Designing a minibinder against a Pasteurellaceae single-stranded DNA-binding protein

The target was the single-stranded DNA-binding protein from Pasteurellaceae.

Target sequence: MSNQNLEQYLLKVQIFPTSRIDERSGISEKNGKEWFIRTQEAYIDLSGQFPVQVKIPLGRDQVPYGAGHYYLGIFL

Starting minibinder: MSEKAERIFKKLEKIFAAMGFRPEGKPSPGKPLGGIIREVLDEIVEEFSDEKDKKKVEKAVKEFKKAKNKALAFLALQEVIDEIIAEQ

Computed backbone of the complex, before any changes:
């Protein structure tokens, strides 16, 4: 367990029960293939300031993340 | 939205996963994926042919590579890319 200030390496992310799923899709004019982009609404807390909305990437068939608290980033 | 945008978003998803997004209380992933992240960032830069757009993305990638907090730098990179794509 590191004794370091973890805030400089990680972001705390919160997903609410009311977080929305944004889906965008269409047909490419160039080759007729479908394209698809999917994100989940989440929020970060920047050191006690008001929350900032962020977009969590989702795969086409990925079950959306449940409400709760998450970390983003690598620490040892 | 275009095929290019989807390709870029898939690359952003790959970087996001490599940065270990996880529920609070779960341990961090076992090893850093820095080499993979660097390769994918270079691929993202190459998706942009307009020199003005490419320079903006290159600057954000450079800042990501320097940053101690990679998660925060990723969100900044994502914002730059979203802005460019939205102006499409």
């Amino acid at each position: 367990m590191s004794n370091q200030n973890l805030e400089q390496y990680l972001l705390k992310v919160q997903i609410f029960p009311t977080s929305r799923i944004d889906e965008r899709s269409g047909i490419s004019e160039k080759n007729g293939k479908e394209w698809f982009i999917r994100t989940q609404e989440a929020y970060i807390d920047l050191s006690g300031q008001f929350p900032v909305q962020v977009k969590i990437p989702l795969g086409r068939d990925q079950v959306p993340y449940g409400a709760g608290h998450y970390y983003l980033g690598i620490f040892l | 939205m275009s095929e290019k945008a989807e390709r870029i978003f898939k690359k952003l998803e790959k970087i996001f996963a490599a940065m270990g997004f996880r529920p609070e209380g779960k341990p961090s992933p076992g090893k850093p994926l820095g080499g993979i992240i660097r390769e994918v960032l270079d691929e993202i830069v190459e998706e942009f042919s307009d020199e003005k757009d490419k320079k903006k993305v290159e600057k954000a990638v450079k800042e990501f590579k320097k940053a101690k907090n990679k998660a925060l730098a990723f969100l900044a990179l994502q914002e730059v890319i979203d802005e460019i794509i939205a102006e499409q």

All structures and binding effects described here were inferred by computation, and none was observed experimentally.

The first variant, R22->T in a binder loop, had lower predicted affinity than the starting design. Threonine kept the backbone hydrogen bond with target Y71, but lost arginine's packing against that residue and its hydrogen bond to the backbone of target G73. The short side chain probably offered too little reach.

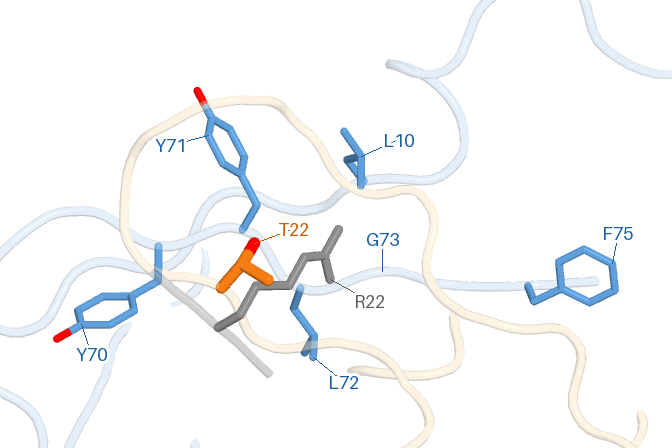
R22->T near target Y71 and G73, with the old side chain in gray, the new one in orange and target residues in blue. Each close-up shows one of several predicted models, with close polar atoms joined by dashes; the discussion ignores those that don't recur across predictions.

E24->Y, in the same loop, left predicted affinity about where it was. The salt bridge to target K12 and a hydrogen bond to Y71 disappeared, while the ring added packing against Y70 and the backbone bond with H69 survived. The losses and the gain may have offset each other.

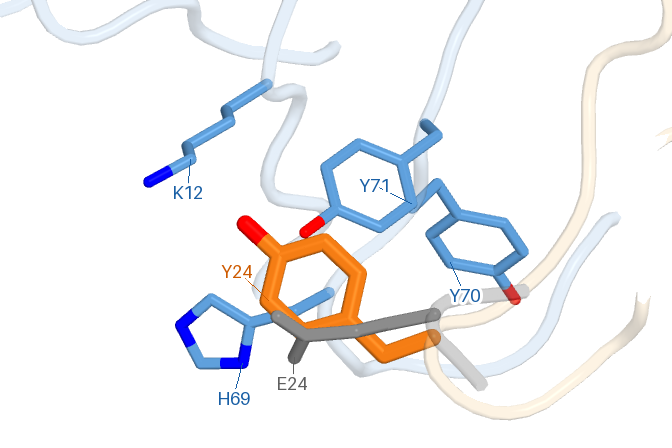
E24->Y with target K12, H69, Y70 and Y71.

The calculation was similarly indifferent to E6->Q in the binder's first helix. Glutamine still lay against target W35 and donated or accepted a hydrogen bond at the F36 backbone, though it no longer packed on F36.

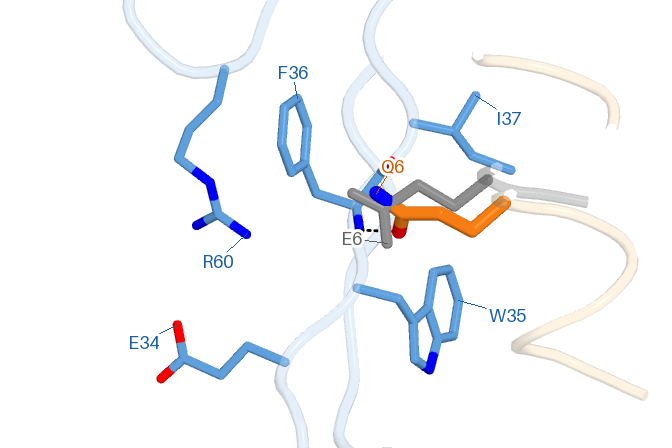
E6->Q with target W35, F36 and R60.

S2->A together with L75->E was disfavored by the calculation. Binder S2 had only grazed target W35, whereas L75, in the fourth helix, had rested on target L11, I44 and V54. The variant could not be placed reliably, so its contacts were unknown, but a charge facing that hydrophobic patch was the likelier problem.

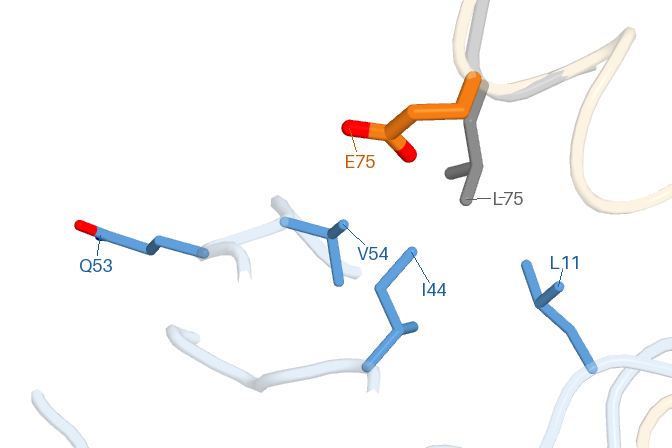
L75->E, laid onto the earlier design's pose, with target L11, I44 and V54.

With K68->R, predicted affinity was essentially unchanged. The loop lysine had just brushed target Q8 and Y9. Arginine packed against Y9, but neighboring binder N69 lost hydrogen bonds to the target backbone, and the starting design remained the current lead.

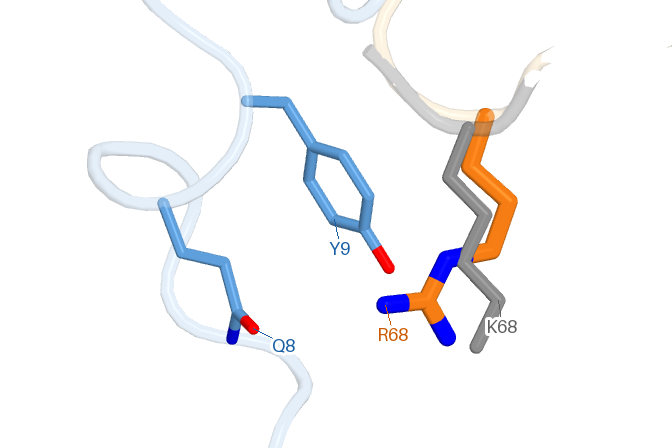
K68->R beside target Q8 and Y9.

The pair E13->I and F21->L gave much higher predicted affinity and became the current lead. In the first helix, isoleucine gave up glutamate's hydrogen bond to the backbone of target G59 and packed against L58 as well as P57. In the following loop, leucine retained phenylalanine's contacts with target V13, Y65, Y70 and L72 but not I56. Binder F74 also came against target P57. Better nonpolar coverage around P57 was a plausible explanation, although neither substitution was tried alone.

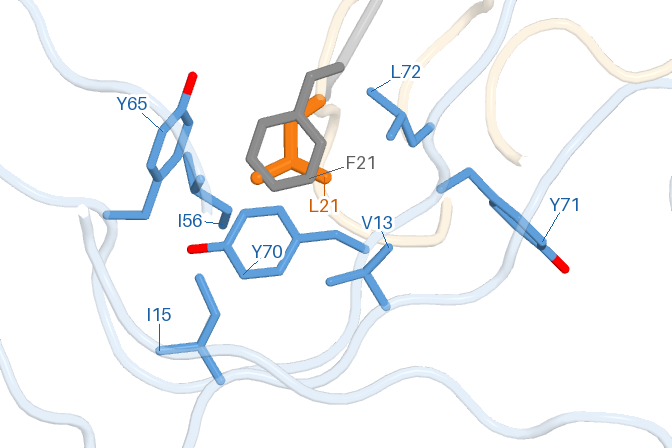
F21->L among target V13, I56, Y65, Y70 and L72.

Predicted affinity fell sharply with L75->A. In the current lead, the leucine touched target I44 and V54, and alanine reached only V54. Although contacts also shifted elsewhere, this single substitution suggested that the patch needed a substantial side chain to cover it.

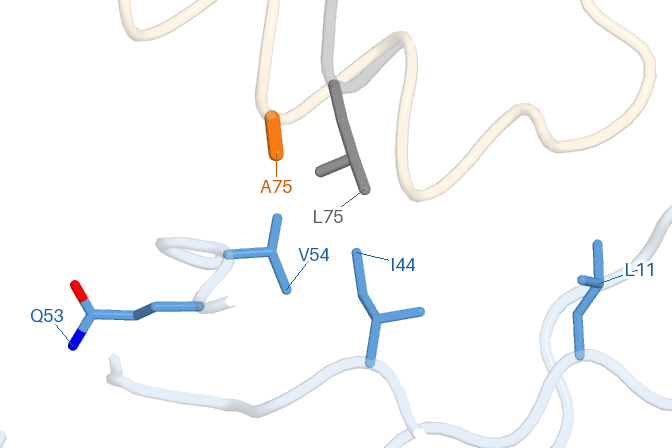
L75->A facing target L11, I44 and V54.

L72->E with Q78->P, both in the fourth helix, was strongly disfavored by the calculation. Binder L72 had packed against target L11, and Q78 had hydrogen-bonded to the backbone of target K55. No trustworthy pose emerged. A carboxylate against a nonpolar surface and a proline within a helix could each have been responsible.

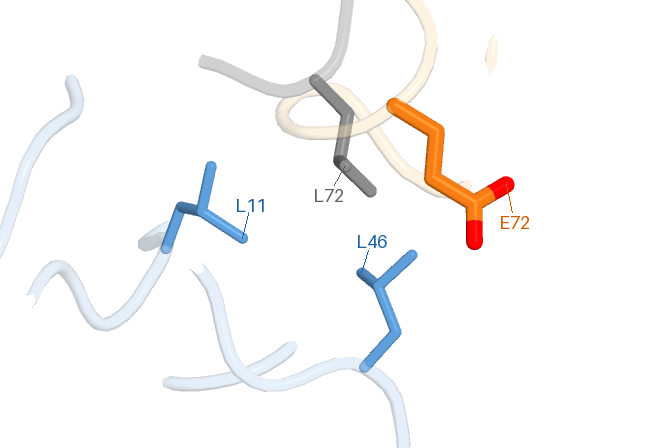
L72->E, superimposed on the earlier design's pose, near target L11 and L46.

Combining A17->N, M19->L and K68->P made little difference to predicted affinity. The asparagine barely reached target Y65, and the leucine kept methionine's contact with target L72 while losing I74. Proline gave up the hydrogen bond and most of the packing that lysine now had at target Q8 and Y9, suggesting that these contributed little.

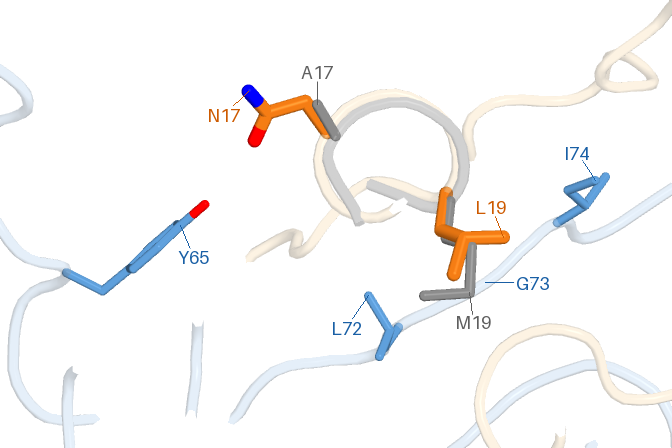
M19->L and A17->N with target Y65, L72, G73 and I74.

M1->G was neutral in the calculation. The binder's terminal methionine had lain against target W35 and I37, and glycine made only a glancing contact with W35. Binder E3 picked up a hydrogen bond to target S28, which may have compensated.

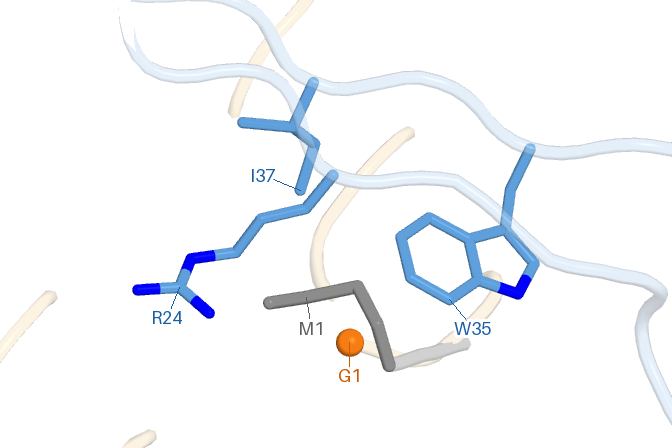
M1->G near target R24, W35 and I37.

L21->A had far lower predicted affinity than the current lead. Leucine had nestled among target V13, Y65, Y70 and L72, and alanine retained only Y65. With no other contact changes evident, an underfilled hydrophobic pocket was the natural reading.

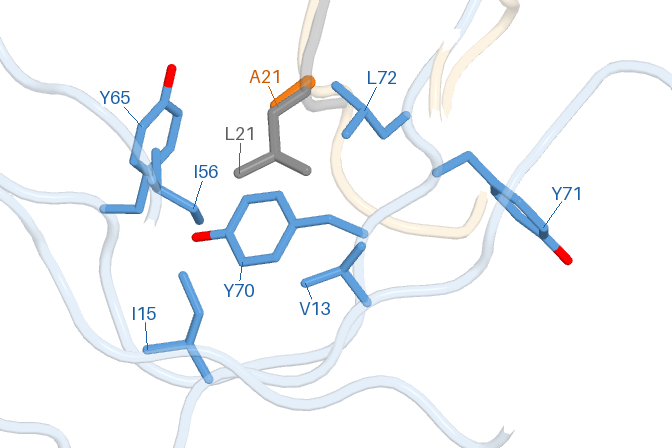
L21->A among target V13, Y65, Y70 and L72.

E6->Q paired with F16->Y lowered predicted affinity. Glutamine again kept its hydrogen bond to the backbone of target F36, and tyrosine touched the same target I56, P57 and L72 as phenylalanine had. Since E6->Q had been neutral earlier, suspicion fell on the hydroxyl in these nonpolar surroundings, but F16->Y was not isolated, and binder R22 and N69 also lost hydrogen bonds.

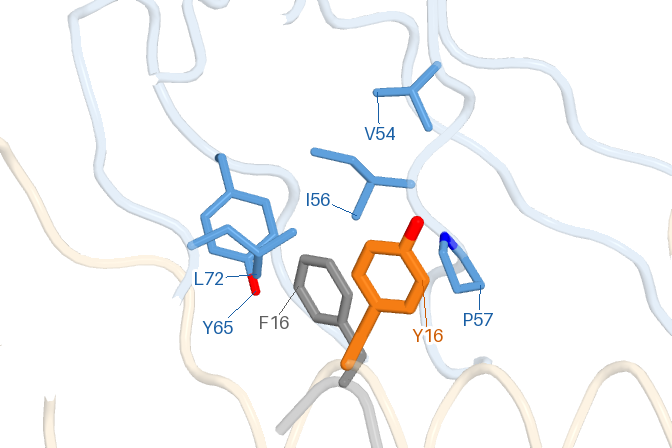
F16->Y with target I56, P57 and L72.

The calculation disfavored the combination of E24->S, K68->R and D82->N. Serine preserved the backbone bond with target H69 and the packing on H69 and Y71. Arginine packed against target Y9 but lost Q8, and asparagine dropped a marginal contact with target K55. Binder F74 also left target P57. Removing acidic groups near target K12 and K55 may have mattered, though the contacts did not settle the cause.

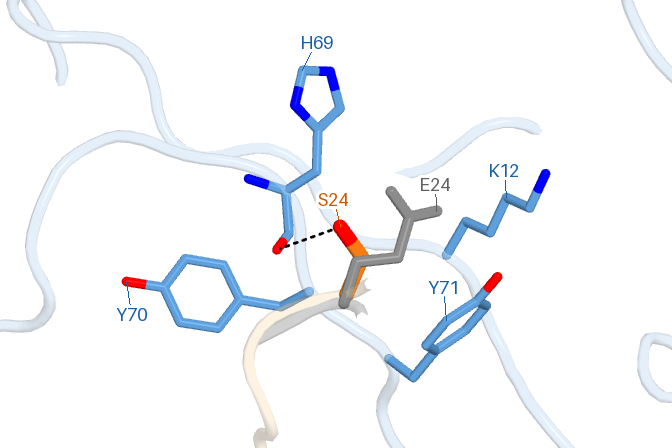
E24->S with target K12, H69, Y70 and Y71.

M19->L, A71->G and L75->F together raised predicted affinity, and this variant became the current lead. Binder L19 stayed on target L72 and formed a backbone hydrogen bond with G73. Glycine largely withdrew from target L11 and L72, while the phenylalanine packed against both, keeping V54 and leaving I44. The ring may have used space vacated by the alanine one helical turn away, but the gain could be assigned only to the whole set.

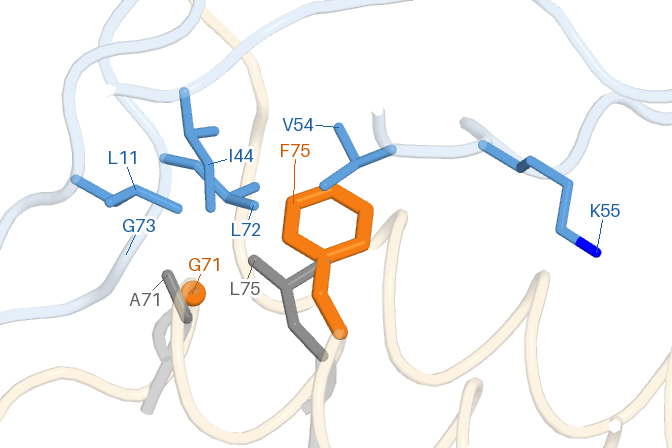
L75->F and A71->G with target L11, I44, V54 and L72.

On this background, E6->Q alone was favored by the calculation and was carried into the current lead. Its own contacts matched glutamate's, with packing on target W35 and F36 and a hydrogen bond to the F36 backbone. Binder F9 and I13 newly packed against F36, perhaps reflecting a better-seated first helix, even though binder K10 came close to the like-charged target R60. Given its neutral result in the starting design, the benefit appeared to depend on context.

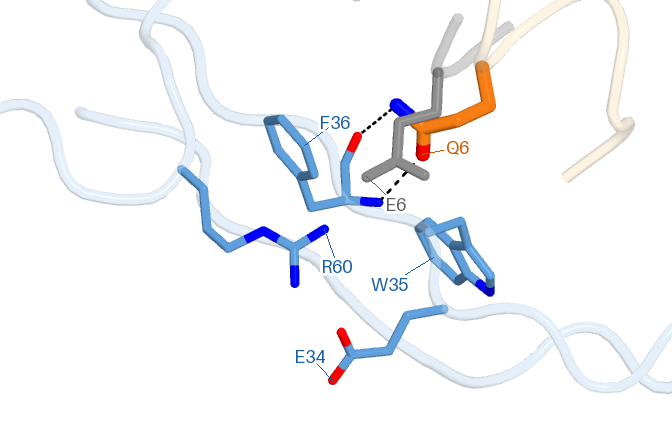
E6->Q beside target W35, F36 and R60.

Predicted affinity was much lower for F9->W, L21->K and P32->T together. Binder F9 had fitted against target F36, I37, R38, T39 and P57, L21 had filled its hydrophobic pocket, and P32 had scarcely met target I74 and F75. The modelled pose was too uncertain to interpret. Putting a charge in the pocket would be consistent with the sensitivity seen for L21->A, though the larger tryptophan might also have been hard to accommodate.

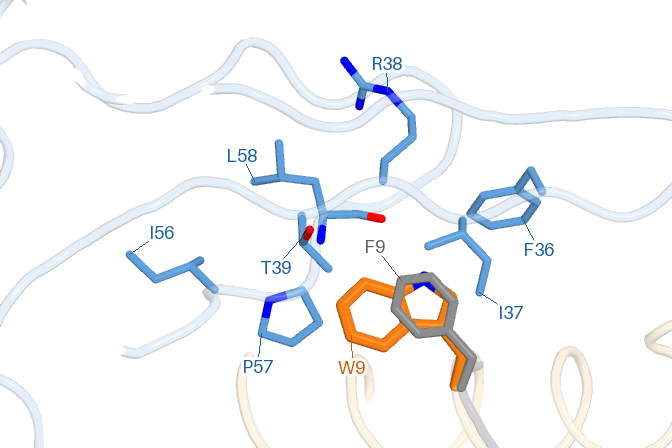
F9->W, overlaid on the earlier design's pose, with target F36, I37, R38, T39 and P57.

A variant carrying R22->Q, S28->Q and L72->Y roughly matched the current lead in predicted affinity. Binder Q22 kept the backbone bond with target Y71 but lost the bond to G73, Q28 loosened the contact with target F75, and Y72 packed on target L46 as leucine had. Threonine at position 22 had lost the same G73 bond, so that bond was apparently not indispensable, unless new packing elsewhere made up for it here.

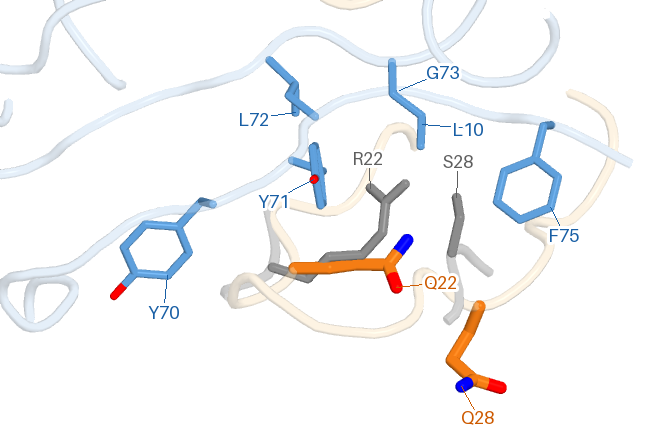
R22->Q and S28->Q with target Y71, G73 and F75.

P23->L produced no appreciable shift in predicted affinity. Both residues packed against target Y70, suggesting that the binder loop did not need proline's rigidity at this point.

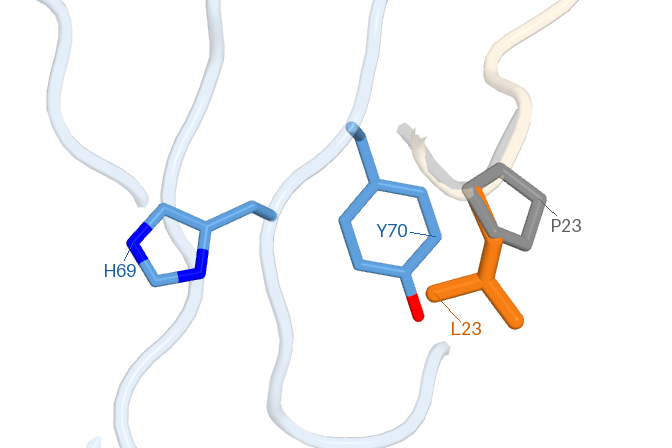
P23->L beside target H69 and Y70.

M1->G with K68->P was neither favored nor disfavored by the calculation. Glycine abandoned target W35 and I37, and proline kept Y9 while losing Q8. As before, both binder positions seemed peripheral, and the current lead was retained.

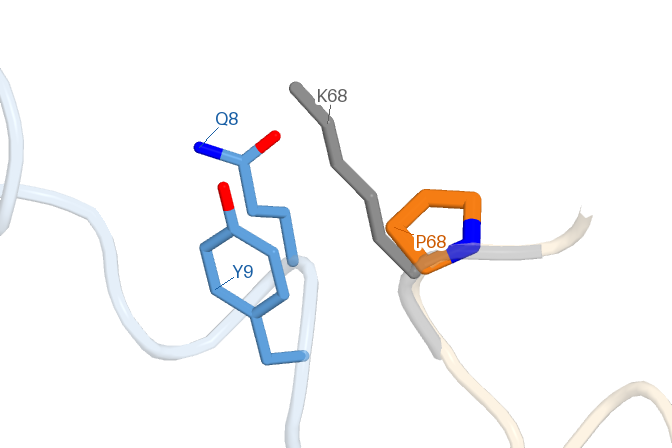
K68->P beside target Q8 and Y9.

The best design overall therefore carried E6->Q, E13->I, M19->L, F21->L, A71->G and L75->F. Its predicted affinity was far higher than that of the starting design, and its interface was modelled with confidence.

Final minibinder: MSEKAQRIFKKLIKIFAALGLRPEGKPSPGKPLGGIIREVLDEIVEEFSDEKDKKKVEKAVKEFKKAKNKGLAFFALQEVIDEIIAEQ

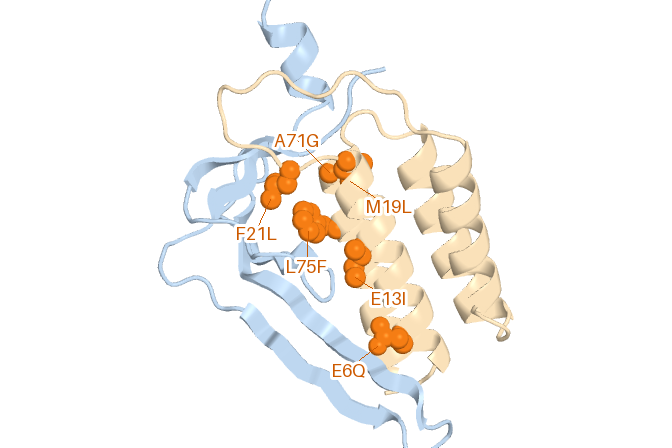
The final complex, with the target in pale blue, the binder in pale orange and side chains that differ from the start as orange spheres.

Taken together, the predictions favored well-fitted hydrophobic side chains at the center of the interface. The clearest cases were binder position 21, with leucine among target V13, Y65, Y70 and L72, and position 75, with leucine or phenylalanine over the patch around target L11 and V54. Phenylalanine at 75 was favored in company with binder G71 and L19. Binder F9, I13, F16 and F74 supplied further nonpolar packing around target P57, although their separate contributions were not established.

Polar contacts framed this core. The best model had binder Q6 bonded to the backbone of target F36, the backbones of binder 19, 22 and 24 paired with target G73, Y71 and H69, and binder Q78 and D82 engaging target K55. Binder positions 1, 23 and 68 tolerated the replacements tried. The predictions argued against alanine at 21 or 75 and threonine at 22. Less directly, because other substitutions came with them, they argued against charges at 21, 72 or 75, a hydroxyl on the ring at 16, and proline at 78 in the fourth helix.